How does an antibody grip a surface that offers so little charge? The site here, on a biotin carboxylase N-terminal domain-containing protein from Bacillota, is mostly nonpolar side chains on helices and a strand, edged by glycine-containing loops. A binder must cover it without stranding polar groups away from water.

Target: MIHKLFVANRGEIALRILRTCREMGITCVIGYSKADKESLPVLLADEAVCIGDSLASDSYLNAGSIIQAACLCGCDAIHPGFGFLSENAEFARMVEACGLVFVGPRWQV

Starting antibody Fv: VH: EVQLVESGAEVKKPGSSVKVSCKASGGTFRSYGLTWVRQAPGQGLEWVGGFFVYFGTANYAQKFQGRVTITADESTSTAYMELTSLTSEDTAVYYCARLFSSSDKNENPWGQGTLVTVSS VL: DIQLTQSPSSLSASVGDRVTITCQASQDVTIRFNWYQQKPGKAPNLLIYDTSNLLTGVPSRFRGSGSGTDFTFTISSLQPEDIATYYCQQISLTSRTFGQGTRLEIK

This is the structural model for those sequences.
Amino acid sequence: MIHKLFVANRGEIALRILRTCREMGITCVIGYSKADKESLPVLLADEAVCIGDSLASDSYLNAGSIIQAACLCGCDAIHPGFGFLSENAEFARMVEACGLVFVGPRWQV
Amino acid sequence: EVQLVESGAEVKKPGSSVKVSCKASGGTFRSYGLTWVRQAPGQGLEWVGGFFVYFGTANYAQKFQGRVTITADESTSTAYMELTSLTSEDTAVYYCARLFSSSDKNENPWGQGTLVTVSS
Amino acid sequence: DIQLTQSPSSLSASVGDRVTITCQASQDVTIRFNWYQQKPGKAPNLLIYDTSNLLTGVPSRFRGSGSGTDFTFTISSLQPEDIATYYCQQISLTSRTFGQGTRLEIK
Repeated sequence: MIHKLFVANRGEIALRILRTCREMGITCVIGYSKADKESLPVLLADEAVCIGDSLASDSYLNAGSIIQAACLCGCDAIHPGFGFLSENAEFARMVEACGLVFVGPRWQV
Repeated sequence: EVQLVESGAEVKKPGSSVKVSCKASGGTFRSYGLTWVRQAPGQGLEWVGGFFVYFGTANYAQKFQGRVTITADESTSTAYMELTSLTSEDTAVYYCARLFSSSDKNENPWGQGTLVTVSS
Repeated sequence: DIQLTQSPSSLSASVGDRVTITCQASQDVTIRFNWYQQKPGKAPNLLIYDTSNLLTGVPSRFRGSGSGTDFTFTISSLQPEDIATYYCQQISLTSRTFGQGTRLEIK
């Protein structure tokens, strides 16, 4: 059972995941780049953490930063949304190797 | 069940170094986030540094930057904290602990502590 | 590093009293805030994680609250077994710091 989910995405994708987490009673942490600090998902999140600079390669595509932030936040799962690292098999393996649940792109919440 | 067992007490001279070990059992060591904390006699808890085993990455409290190195050996499921240039102010019990996760609602394992005494 | 200042540093109270300990951070705590109990000669025990959640098996007389820079730990009715030193802790991406501790004794 997932208690605390780290979301490594932005915009409407992050908002949809946040809404589903609230309906399911899951605490949701939004990981965001510096450029997205004032975005609606960050403002509405239960918790939010900056995972890197504004470029996707420094943030939403930075597997190490995402996974280590999720661990420090006490999350037990990561949801990458769609795009970015969502279809990256090596990222999924890294998440699981660190003891976290990888929530894949074809999920229904 | 996860257990953390630390190395035995040590007596050191000023200017020397100490390396404390923390052996894990009962879990998947590779997945661990680790915390090192010390406590001088009669004093409070002080964070020394953290380490993620999978990534091999450490971060250290500013006070210890340059004097502390945290490492791990996956083959023996053992983490190490080495502190150099010891002074009497480094006399303390050194603890290792696993980083608490939401899935760990009923346990937060700490080692038993390692007393390091630095005497002139 | 974020600094945490606990108040008071020490405190004596009677069995049945309400005990309040505060912890003030030097800047906003944005990730995690925890409370630990430590008895002499023992490793610290986590009581409260993420501001207000009791670890399984912790009595309901313990409570935590707060946000931003101001956090509070309360024992609603002090019991003899609650004699200990209590520590607040914050966790951020870069540091995991503790308050200086509050020694609690029973009169």

HC and LC mark the binder's heavy and light chains, each numbered sequentially rather than by an antibody scheme. Residues without either label belong to the target. All structures and outcomes here come from computation, not experiment.

At the start, CDR-H2 lies against the helices bearing Q68 and C98, CDR-H3 reaches the G74 loop, and the LC covers V49 through its CDR-L1 and CDR-L3. Each trial mutates the working design, the best so far, and is compared with it.

Q: Suppose we try Y to R at HC position 54, S to N at LC 92 and L to I at LC 93. Is binding better or worse?

A: Far worse, by prediction. HC Y54 rests on M94, A97 and C98, and LC L93 on V49 and A69, while LC S92 only grazes L72. The variant finds no reliable placement. Putting a charge on a nonpolar patch is a plausible cause, but the mutations cannot be separated.

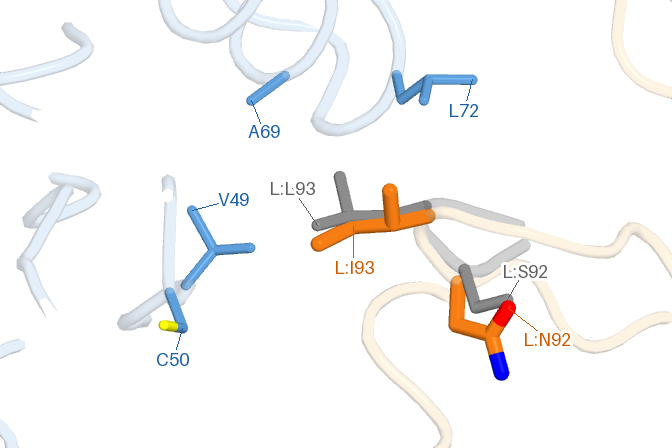
LC L to I at 93 and S to N at 92, overlaid on the earlier pose, with old side chains gray, new ones orange and target V49, A69 and L72 blue. In every panel, a dashed line is a polar contact in that particular model; the text follows the consensus of the predictions, so the two can differ.

Q: With S to A at HC 101 and L to T at LC 93, does the variant retain less affinity?

A: Yes, far less is predicted, and its position is uncertain. HC S101 merely brushes G74, C75 and D76. Threonine, shorter and more polar than leucine, may cover V49 and A69 poorly.

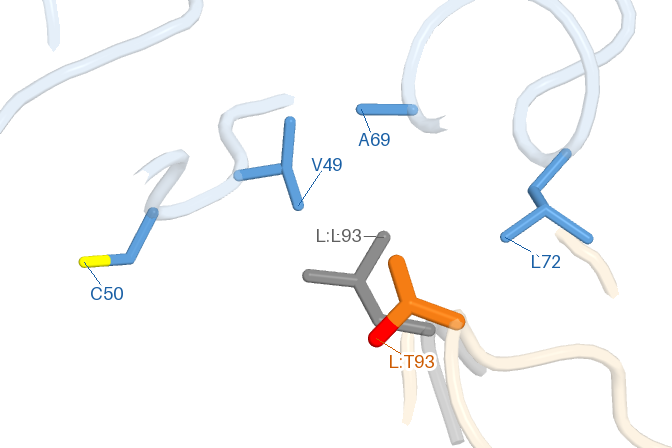
LC L to T at 93, overlaid on the earlier pose near V49 and A69.

Q: Would Y to R at HC 54, S to P at HC 103 and I to T at LC 31 disrupt binding?

A: Yes, severely, in the model, which cannot settle on a complex. HC S103 hardly meets D76, but LC I31 lies against V49 and C73. Two hydrophobic contact residues turn polar together, which probably costs burial on both chains.

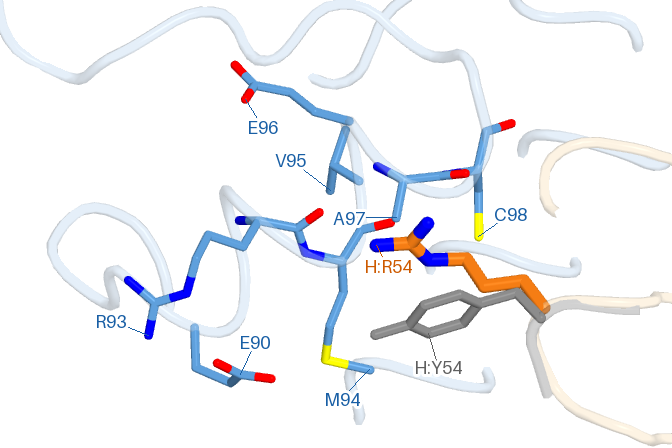
HC Y to R at 54, overlaid on the earlier pose near M94, A97 and C98.

Q: What is the verdict on three HC mutations, S to A at 31, Y to F at 54 and L to Q at 99?

A: Unfavorable, with weaker binding expected. HC A31 loses serine's contact with C98 and just skims M94. HC F54 keeps M94 and C98, trading A97 for I67. HC Q99 leaves C71 and L72 for A97. New contacts appear at R93, D76 and L100, but apparently do not repay those lost.

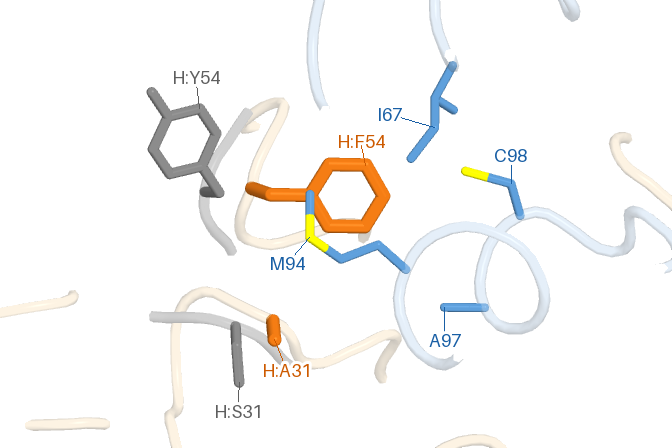
HC Y to F at 54 and S to A at 31 near I67, M94, A97 and C98, with the old binder overlaid on the new pose.

Q: Do F to W at HC 52, S to K at LC 92 and L to I at LC 93 strengthen or weaken the complex?

A: They are predicted to weaken it greatly, leaving no trustworthy structure. HC F52 sits on Q68, C71 and L72, where tryptophan may be too bulky, though either LC mutation could share the blame.

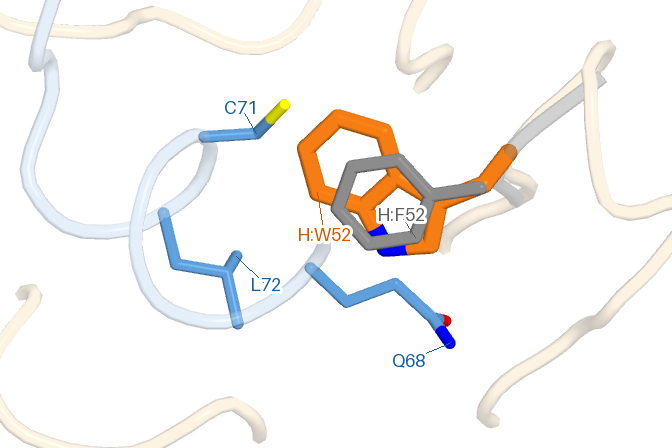
HC F to W at 52, overlaid on the earlier pose near Q68, C71 and L72.

Q: Suppose we order F to Y at HC 52, S to R at HC 103 and R to P at LC 32. Better or worse?

A: Much worse, by computation, with no dependable pose. Proline removes the LC R32 charge beside the like-charged K4, but also the side chain touching C73, and may distort CDR-L1. Tyrosine's hydroxyl could also lack a partner.

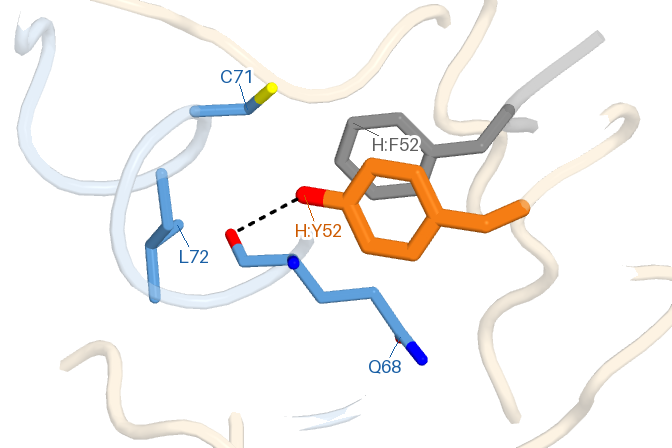
HC F to Y at 52, beside Q68, C71 and L72.

Q: Is less affinity retained after F to N at HC 55, S to L at HC 101 and S to G at LC 92?

A: Yes, the predicted loss is large, and the binder cannot be placed. HC F55 spans G64, I67, Q68, M94 and C98, bridging two helices. A small polar amide probably cannot replace that cover.

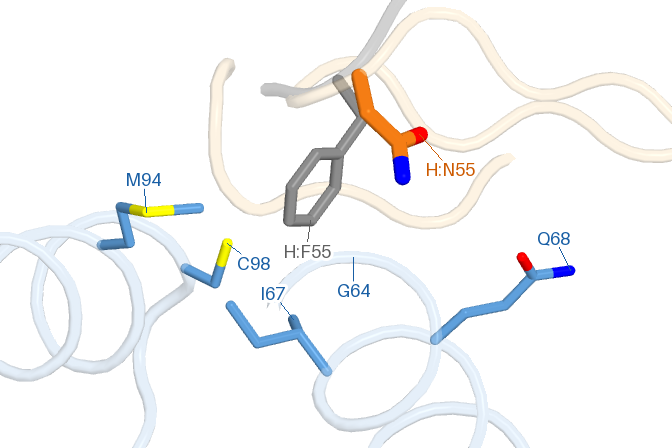
HC F to N at 55, among G64, I67, Q68, M94 and C98.

Q: Would I to L at LC 31 and R to I at LC 96 disrupt binding?

A: Yes, badly, according to the prediction, which yields no firm structure. Leucine keeps the hydrocarbon character facing V49 and C73, and LC R96 only skims L72. The contacts do not explain this result.

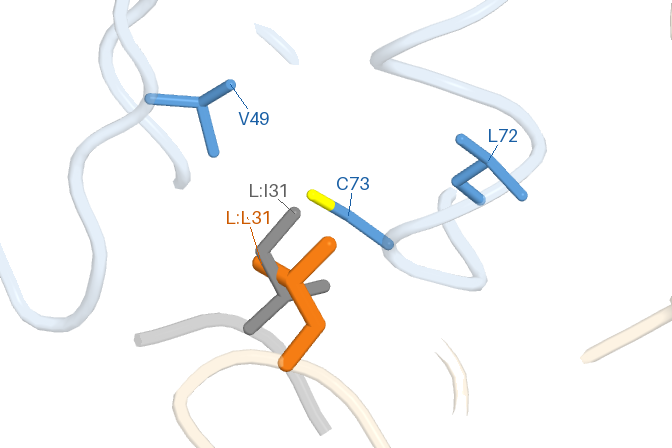
LC I to L at 31, beside V49, L72 and C73.

Q: What is the verdict on R to Q at HC 30 with F to G at HC 52?

A: Strongly unfavorable, with far weaker binding predicted and no clear pose. HC R30 scarcely reaches A97, so the likelier cause is glycine, which removes the whole ring covering Q68, C71 and L72.

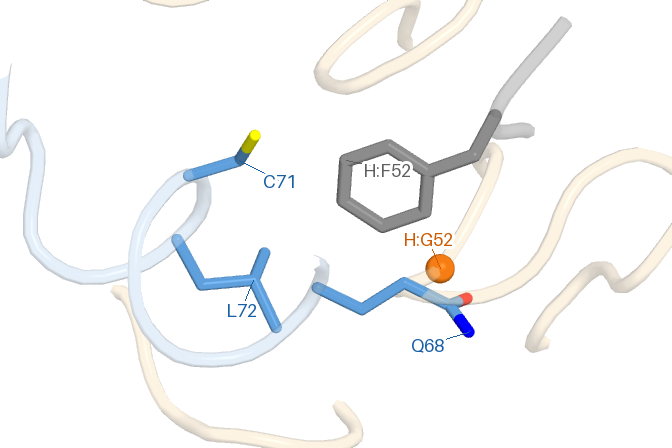
HC F to G at 52, overlaid on the earlier pose near Q68, C71 and L72.

Q: Do Y to F at HC 54, S to K at HC 103 and S to R at LC 92 strengthen or weaken the complex?

A: They weaken the modelled complex sharply, leaving its geometry unresolved. HC F54 still contacted M94 and C98 in trial 4, so suspicion leans toward the long, charged replacements for serines near D76 and L72.

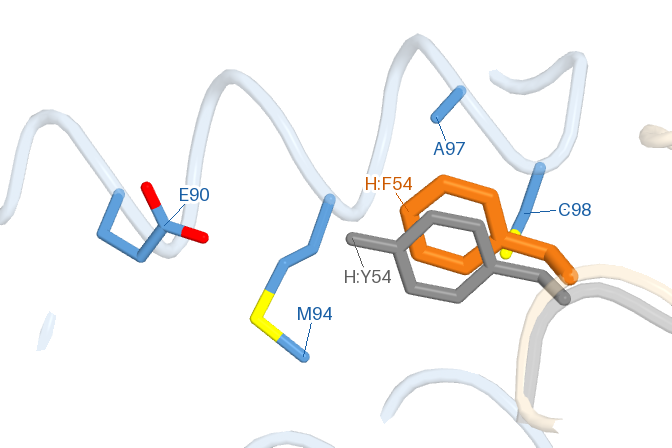
HC Y to F at 54, overlaid on the earlier pose near M94, A97 and C98.

Q: Suppose we order F to R at HC 55, L to F at HC 99 and L to K at LC 93. Better or worse?

A: Predicted binding drops steeply, and no convincing arrangement emerges. Charges replace the hydrophobic groups over I67 and V49, where shedding water would be costly. A ring at HC 99 might also crowd C71 and L72.

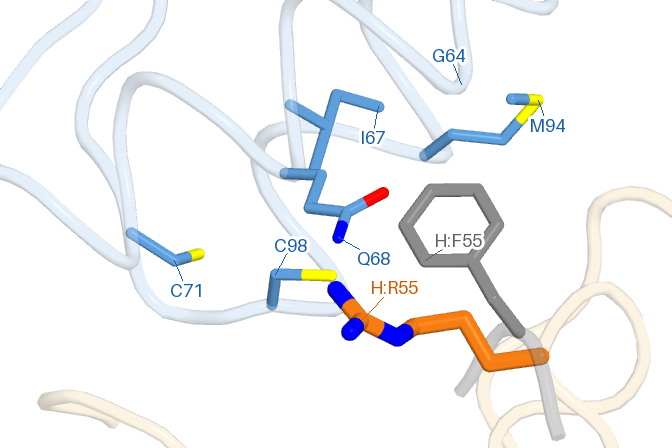
HC F to R at 55, among I67, Q68, M94 and C98.

Q: With S to R at HC 101 and T to D at LC 94, is less affinity retained?

A: No, it is predicted to hold more, and this becomes the working design. The pose shifts, and where serine brushed G74, C75 and D76, HC R101 hydrogen-bonds to the backbone of C98. Carbonyls at a helix end often lack partners, which would suit a long donor. LC 94 makes no lasting contact before or after, though an indirect contribution remains possible.

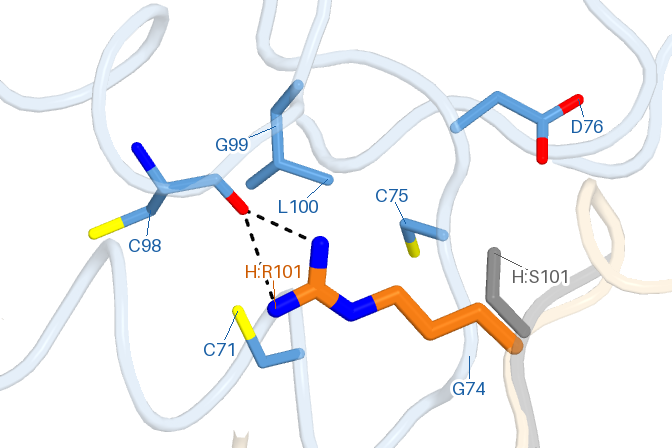
HC S to R at 101, near G74, D76, C98 and G99.

Q: Would R to L at HC 101, I to W at LC 91 and L to A at LC 93 disrupt binding?

A: Yes, the computed disruption is large, with no credible pose. Leucine's side chain cannot hydrogen-bond to C98, alanine offers V49 and A69 little, and tryptophan may overfill the place of LC I91 against L72. Any could be responsible.

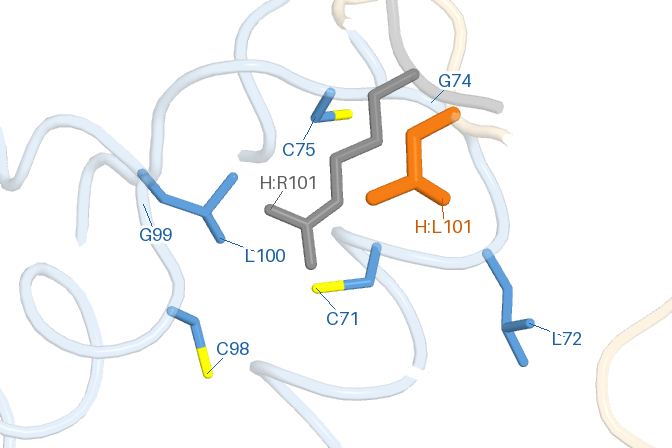
HC R to L at 101, near C71, C98 and G99.

Q: What is the verdict on F to L at HC 55, N to D at HC 108 and I to L at LC 31?

A: Favorable, with stronger binding predicted, so all are carried forward. HC L55 covers less than the ring did but holds I67 and C98, remaining hydrophobic as asparagine and arginine did not. LC L31 keeps V49, L72 and C73, and HC 108 stays out of steady contact. HC R30 gains A97 and HC L99 gains C71, perhaps reflecting a closer fit. LC L31 also appeared in trial 8, so its companion or the earlier background probably mattered there.

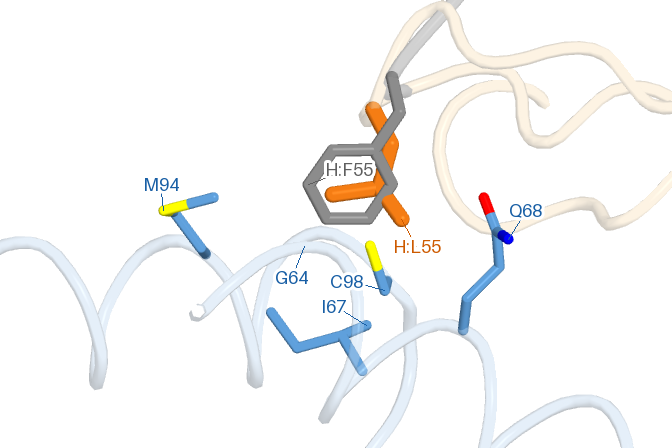
HC F to L at 55, among I67, Q68, M94 and C98.

Q: Do L to V at HC 99 and L to E at LC 93 strengthen or weaken the complex?

A: They are expected to weaken it greatly. HC V99 loses L72 and hardly reaches C71. LC E93 exchanges leucine's hold on V49 and A69 for glancing contacts, and LC R32 moves from G74 toward L72. A carboxylate seems poorly suited to this nonpolar patch.

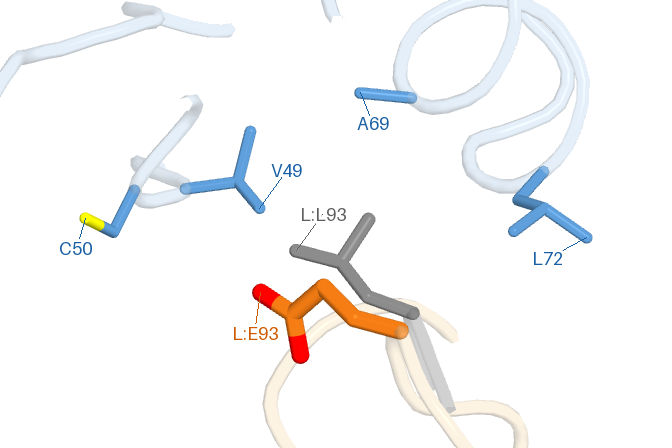
LC L to E at 93, beside V49, C50, A69 and L72.

Q: Suppose we order R to S at HC 30, S to P at HC 102 and V to T at LC 29. Better or worse?

A: Better, as predicted binding improves, and the working design takes all three. HC P102 rests against G74, giving up serine's hydrogen bonds to that backbone. HC S30 only grazes A97, HC L99 leaves C71 and L72, and LC 29 still makes no stable contact. These losses do not explain a gain, although proline may stiffen CDR-H3 in a useful shape.

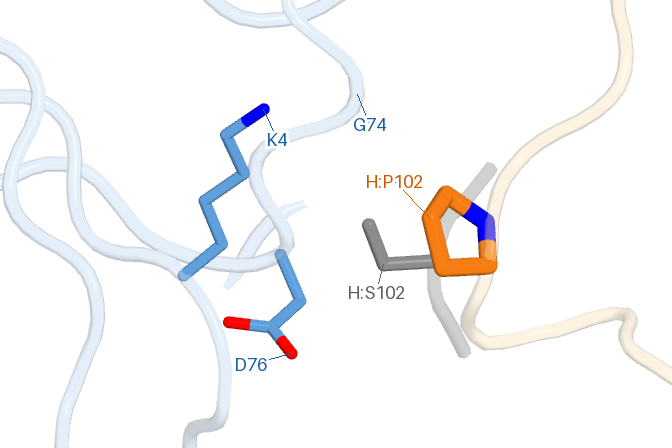
HC S to P at 102, near K4, G74 and D76.

Q: Does L to F at LC 93 with R to Y at LC 96 leave less affinity?

A: Yes, less is predicted. LC F93 keeps V49 and A69 and adds L72, which LC Y96 also meets more fully than arginine did. However, LC I91 loses L72, and HC T57 loses its hydrogen bond to Q68. The rings seem to displace existing contacts.

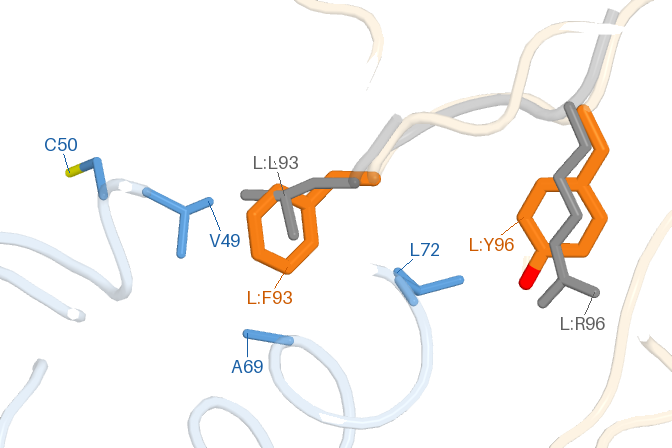
LC L to F at 93 and R to Y at 96, beside V49, A69 and L72.

Q: Would Y to W at HC 54, L to A at LC 31 and R to Q at LC 32 disrupt binding?

A: Yes, modelled binding falls. HC W54 leaves M94 and A97 for G64, I67 and Q68, while HC L55 loses I67, Q68 and C98, apparently displaced. LC A31 retains only C73. New backbone hydrogen bonds, from LC Q32 to L72 and HC S103 to G99, seem not to compensate.

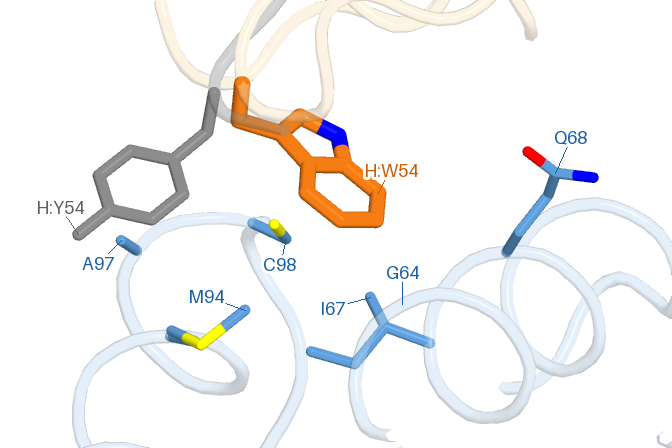
HC Y to W at 54, among I67, Q68, M94, A97 and C98.

The best design is therefore that of trial 16, which includes the mutations of trials 12 and 14. It is predicted to bind far better than the start, with a confidently modelled interface.

Final design: VH: EVQLVESGAEVKKPGSSVKVSCKASGGTFSSYGLTWVRQAPGQGLEWVGGFFVYLGTANYAQKFQGRVTITADESTSTAYMELTSLTSEDTAVYYCARLFRPSDKNEDPWGQGTLVTVSS VL: DIQLTQSPSSLSASVGDRVTITCQASQDTTLRFNWYQQKPGKAPNLLIYDTSNLLTGVPSRFRGSGSGTDFTFTISSLQPEDIATYYCQQISLDSRTFGQGTRLEIK

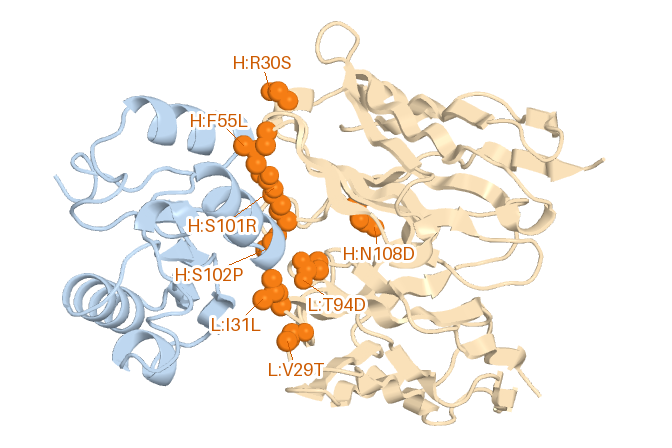
The whole final complex, with the target pale blue, the binder pale orange and side chains that differ from the start as orange spheres.

So what does this target want? Since no mutation is tested alone, the lessons are inferences. The predictions favor hydrophobic cover of the helices: HC F52 on Q68, C71 and L72, HC Y54 on M94, A97 and C98, and HC L55 on I67, Q68 and C98. They favor medium aliphatic side chains at LC 31, 91 and 93 over V49, A69, L72 and C73, with LC R32 lying along L72 to G74. Polar groups fit where they have partners, as with HC T57 at Q68 and HC R101 at the C98 backbone, while HC P102 suits the G74 loop.

The predictions disfavor charged or small polar residues on the hydrophobic patches, cutting those contacts back to glycine or alanine, and forcing larger rings into occupied space. LC L93 deserves particular care, since every variant that replaces it is predicted to bind less well.